How can a small protein grip a surface where short hydrophobic side chains and exposed backbone lie among flexible positive charges? This site on a CHAP domain-containing protein from Thermomonosporaceae poses that problem to a 64-residue minibinder. The structures and binding effects described here may be plausible, but all are computed, not measured.

Target sequence: MSGREDARTVSSETSRSAGAPKKERSKPQPEASSSGRPQPDAPEPQASEKTSEQQRRPTAAEAIALARSQVGVAEDAGGETKFQKWYMGTSRAQETLARDGGALSGYGDANWCDMFISWVGERLGFTAGMGADAWTVEHARWFQRNGRWGAEPRPGAIVFYAWSGGKASSDIRHVGMVIKKVDDGTIEAVEGNTGNAVRVRTRSADDVVGYGYPDYRS

Starting binder: MTVEEAREEMRRLLREKHGLSEEEVEGVMELFEEVLKTGGPPFTKEAVLVTAEFLVRVYRERQQ

Initially, the binder's second and third helices and the loop between them meet the target's Ala61 to Gly72 stretch and its Arg123. Each step alters the reference, the best binder so far, and is judged against it.

The first step pairs Ala47Gly with Val50Glu, and predicted affinity increases. Both lie in the third helix. Ala47 rests against target Ser69 and Val71, whereas glycine forms a backbone-to-backbone hydrogen bond with Val71. Glu50 keeps valine's packing against target Arg68 and Val71, trading a backbone hydrogen bond to the arginine for a salt bridge. Binder Gly40 and Pro42 also gain contact with target Lys82. Either swap could be responsible, and both enter the reference.

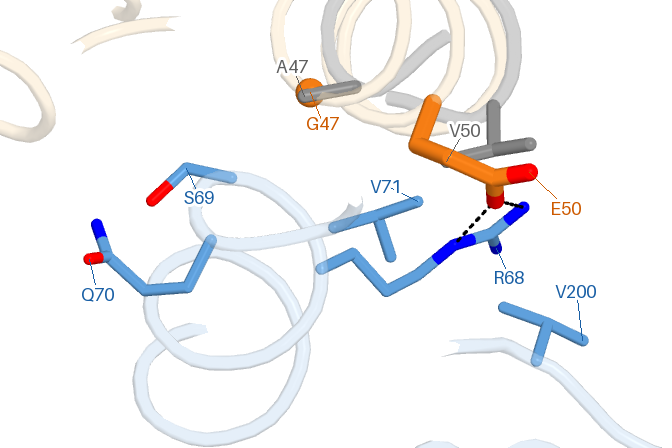
Ala47Gly and Val50Glu near target Arg68, Ser69 and Val71, with old side chains gray, new ones orange and target residues blue. Throughout, dashed lines are the polar contacts of just the one model drawn; the text counts only contacts that most of the models share.

Gly39Asp, at the end of the second helix, sharply reduces predicted binding. The glycine backbone hydrogen-bonds to target Lys82, but the variant has no reliable placement. Despite its complementary charge, aspartate may lack room or disfavor a backbone shape that glycine allows.

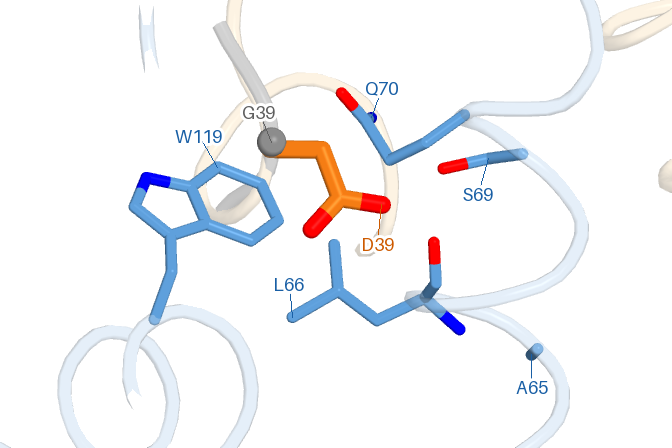
Gly39Asp overlaid on the reference pose, near target Leu66, Ser69 and Gln70.

With Thr44Trp, predicted affinity decreases steeply. This loop threonine hydrogen-bonds to the backbone of target Val71 and lies against Gly72 and Val73. Tryptophan yields no dependable pose, perhaps because its large ring cannot reproduce that close polar fit.

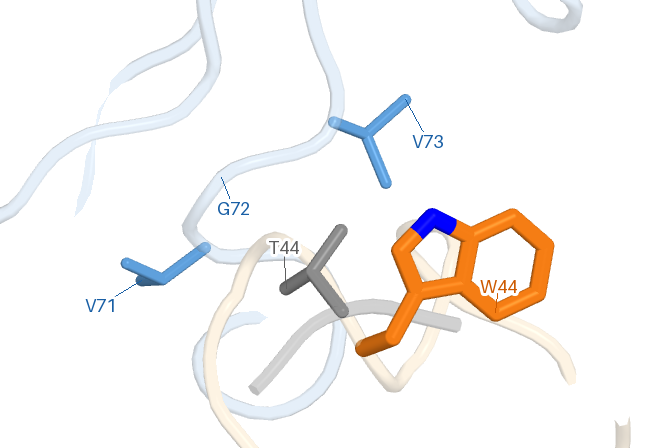
Thr44Trp on the reference pose, beside target Val71, Gly72 and Val73.

Combining Thr44Tyr with Phe54Leu also greatly reduces predicted binding. Besides replacing the threonine, this removes a third-helix ring that covers target Ala61, Ile64 and Ala65. The resulting pose is too uncertain to show which loss matters.

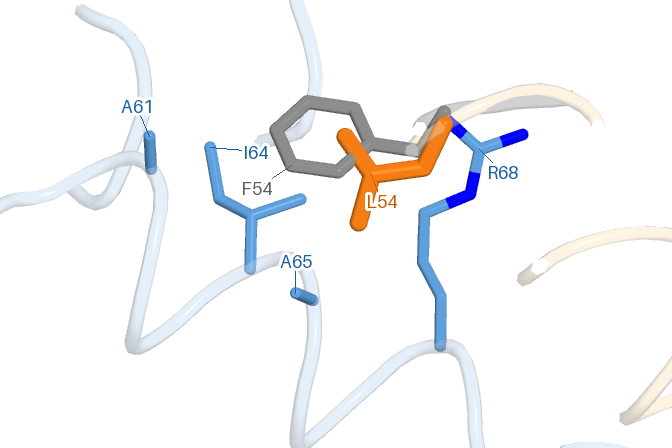
Phe54Leu on the reference pose, facing target Ala61, Ile64 and Ala65.

Next comes Thr38Ala, and predicted affinity increases substantially. At this second-helix position, alanine preserves the packing against target Leu66 and the backbone hydrogen bond to target Arg123, while shedding threonine's packing against that arginine. Binder Thr51 now touches target Ser69 and hydrogen-bonds to its backbone, although Pro42 eases off target Lys82. The smaller side chain may let the helices settle more comfortably. Ala38 is carried forward.

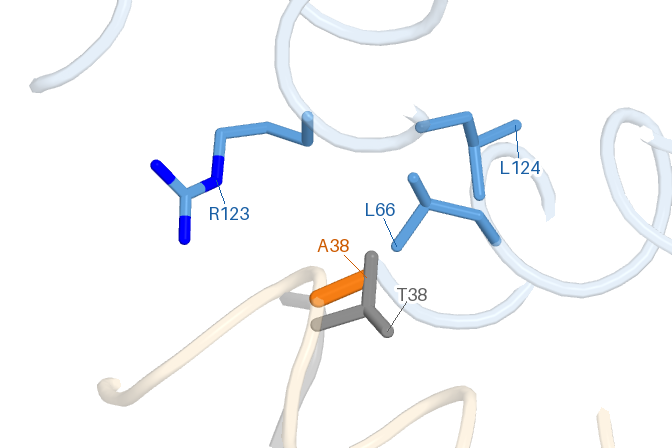
Thr38Ala beside target Leu66, Arg123 and Leu124.

Pro42Leu with Glu46Lys leaves predicted binding much reduced. In the reference, loop residue Pro42 only grazes target Val73 and Lys82, and third-helix Glu46 only grazes target Val71 and Gly72. Such light contacts do not explain why the variant lacks a convincing pose. Lost loop rigidity or added positive charge near a basic site could contribute.

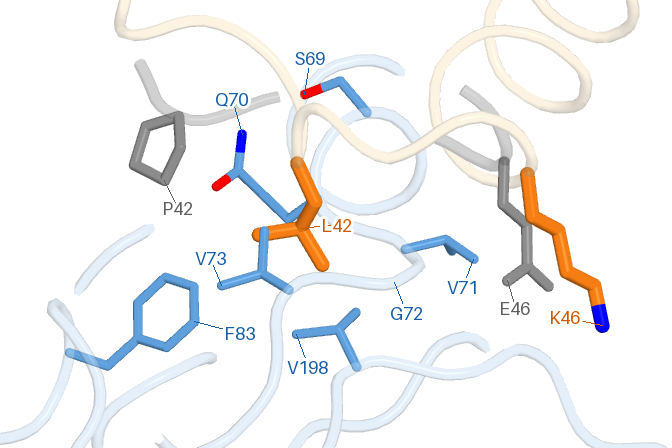
Pro42Leu and Glu46Lys on the reference pose, near target Val71, Gly72 and Val73.

Predicted affinity also falls heavily for Glu46Arg with Phe54Leu. One swap reverses a peripheral charge, and the other removes the ring lying across target Ala61, Ile64, Ala65 and Arg68. No trustworthy pose emerges, and since Leu54 again has a partner swap, its own cost remains unknown.

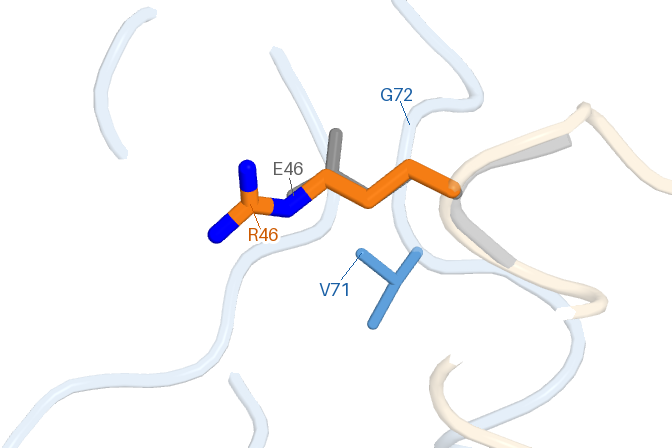
Glu46Arg on the reference pose, beside target Val71 and Gly72.

Ala38Thr together with Phe54Tyr strongly reduces predicted binding. Threonine regains its packing against target Arg123, and tyrosine touches the same residues as phenylalanine. The earlier single swap at position 38 makes threonine a likely contributor, though placing tyrosine's hydroxyl near a hydrophobic patch may also carry a cost.

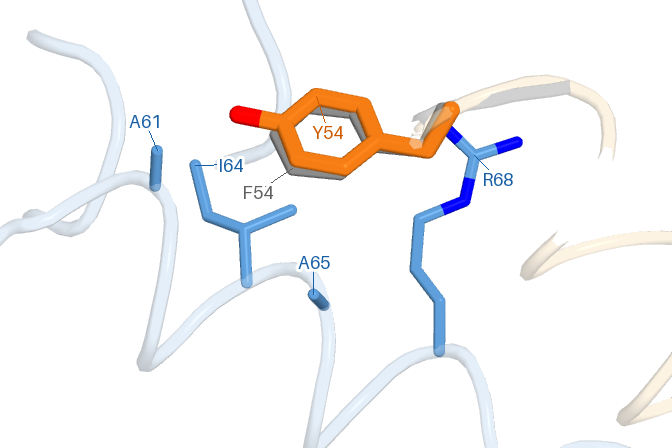
Phe54Tyr against target Ala61, Ile64, Ala65 and Arg68.

When Phe54Tyr is paired with Gly47Ala instead, predicted affinity again decreases markedly. The ring keeps its neighbors, but position 47 exchanges its backbone hydrogen bond with target Val71 for packing against Ser69. Binder Gly40 loses its hydrogen bond to target Lys82, while Thr44 and Thr51 lose packing against target Val73 and Ser69, respectively. The added methyl may wedge the surfaces apart, although tyrosine's share cannot be separated.

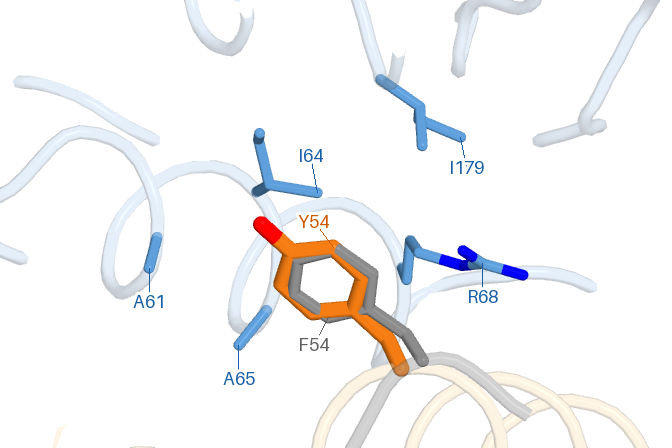
Phe54Tyr among target Ala61, Ile64, Ala65, Arg68 and Ile179.

Phe43Leu plus Gly47Tyr brings a large decrease in predicted affinity. Loop residue Phe43 merely brushes target Ser69 and Gln70, whereas Gly47 meets the target backbone directly. The variant cannot be placed with confidence. Crowding by tyrosine is plausible, but the leucine may matter too.

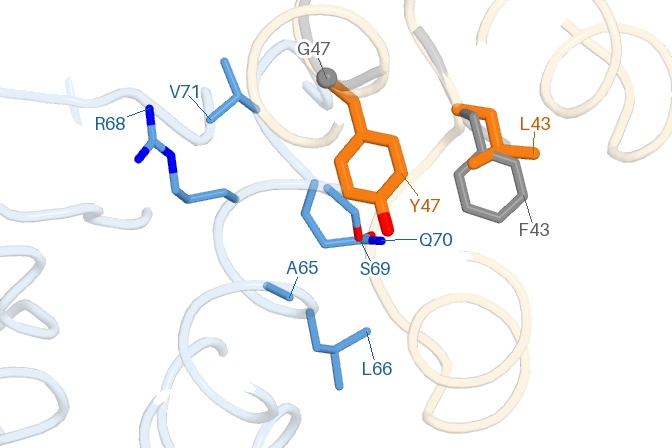
Phe43Leu and Gly47Tyr on the reference pose, near target Ser69, Gln70 and Val71.

Phe54Arg alone severely reduces predicted binding. The ring's packing against the target helix gives way to an unresolved pose. Arginine probably suits neither the hydrophobic patch nor the positive charge of target Arg68.

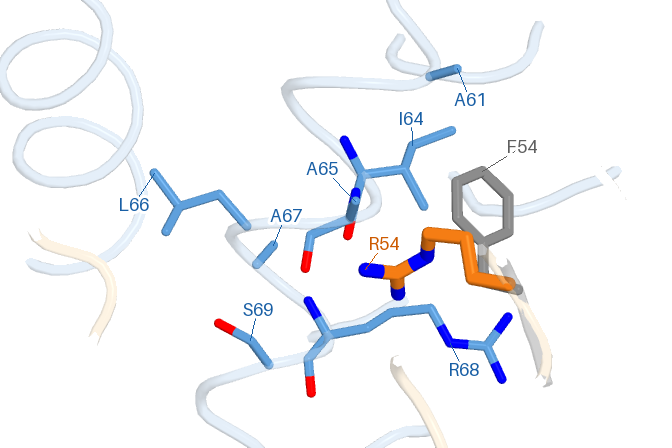
Phe54Arg on the reference pose, facing target Ala61, Ile64, Ala65 and Arg68.

With Gly39Arg, predicted affinity drops far below that of the reference. Where glycine bonds to target Lys82 through its backbone, arginine leaves no credible arrangement. Both charges now fare poorly here, suggesting a need for glycine's size or flexibility.

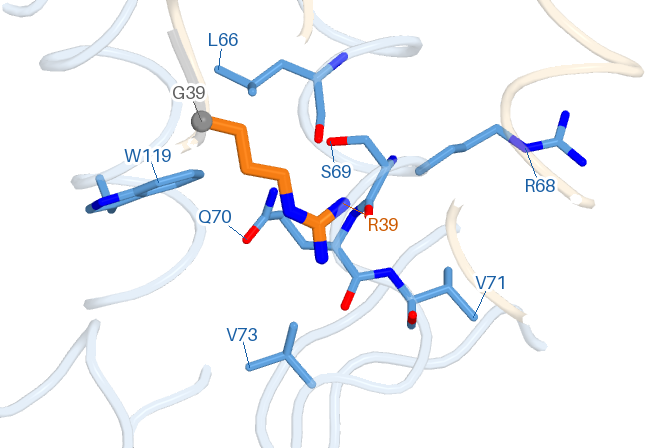
Gly39Arg on the reference pose, near target Leu66, Ser69 and Trp119.

Glu46Val greatly reduces predicted binding as well. Glutamate's faint contact with target Val71 and Gly72 does not account for this, and the variant offers no reliable pose to inspect. The negative charge may help at a distance, which would also fit the lysine and arginine variants.

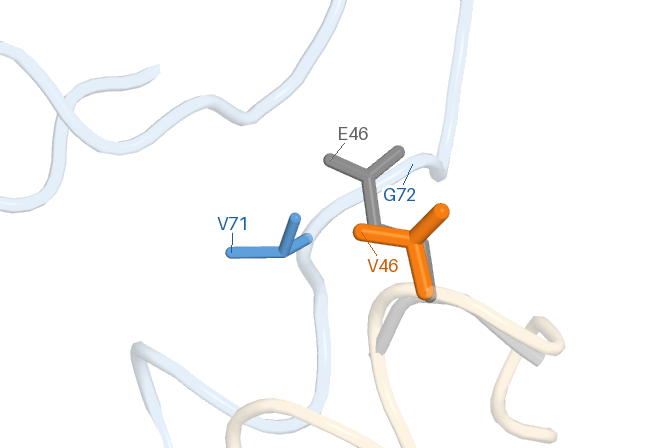
Glu46Val on the reference pose, beside target Val71 and Gly72.

For Phe43Glu with Glu50Val, predicted binding is improved. Unlike the lightly engaged phenylalanine, Glu43 lies against target Val73 and forms a salt bridge with Lys82. Val50 gives up the salt bridge to target Arg68 and recovers its backbone hydrogen bond, while binder Glu53 takes over the charge pairing. Pro42 gains packing against target Ser69, and Phe54 against target Ile179. In return, Gly39 and Gly40 lose their hydrogen bonds to target Lys82, and Thr44 leaves target Val73. Pairing both positive residues with acids may outweigh these losses, though neither swap is isolated. Both join the reference.

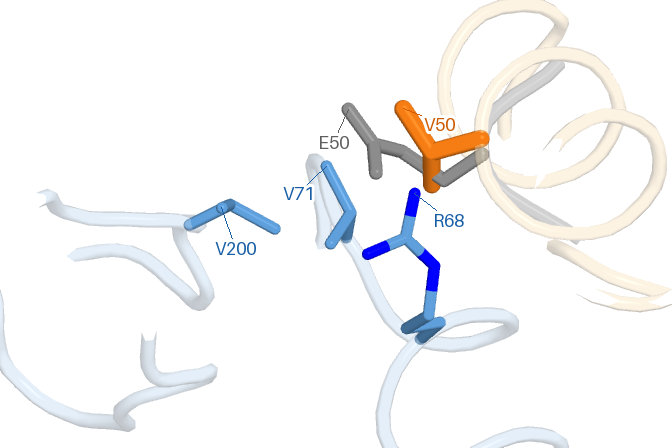
Glu50Val beside target Arg68, Val71 and Val200.

Thr44His with Phe54Trp leaves predicted binding essentially unchanged. Histidine hydrogen-bonds to the target backbone at Gly72 instead of Val71 and adds packing against Val73. Tryptophan retains phenylalanine's contacts and hydrogen-bonds to the backbone of target Ala61, while binder Arg57 no longer sits near the like charge of target Arg68. The swaps may each be neutral or may offset one another, and the reference stays as it is.

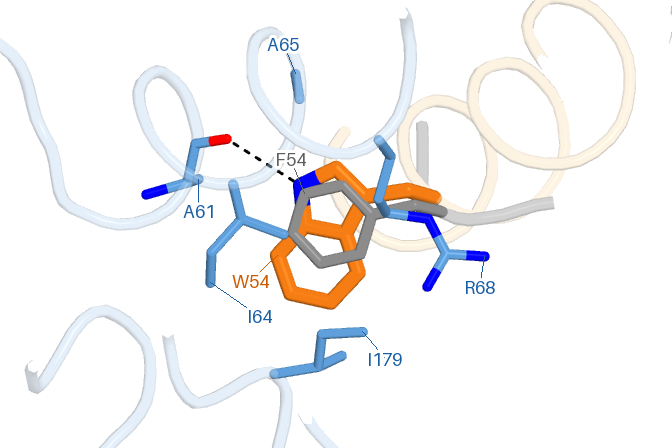
Phe54Trp against target Ala61, Ile64, Ala65, Arg68 and Ile179.

The best design overall carries Thr38Ala, Phe43Glu and Ala47Gly, and its predicted binding is greatly improved over the start, with a confidently modelled interface.

Final binder: MTVEEAREEMRRLLREKHGLSEEEVEGVMELFEEVLKAGGPPETKEGVLVTAEFLVRVYRERQQ

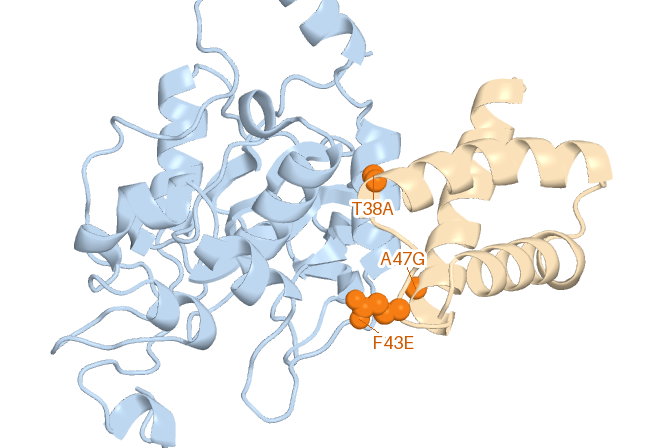
The final complex, with the target pale blue, the binder pale orange and side chains that differ from the start as orange spheres.

The predictions favor a binder that covers the target helix with hydrophobic groups: Val35 and a small Ala38 against target Leu66, Val58 against target Ala61, and Phe54 across the patch around target Ile64 and Ala65. They also favor a close approach to the target backbone, with glycine at 47, and Thr44 and Thr51 hydrogen-bonding to target Val71 and Ser69. His44 and Trp54 are tolerated together. Around this core, Glu43 and Glu53 pair with target Lys82 and Arg68, while Val50 packs against that arginine. The models argue for keeping Gly39 and Glu46, and for avoiding threonine at 38, tryptophan at 44 and arginine at 54. On the weaker evidence of paired swaps, they also discourage larger residues at 47, leucine at 42, tyrosine at 44, and leucine or tyrosine at 54.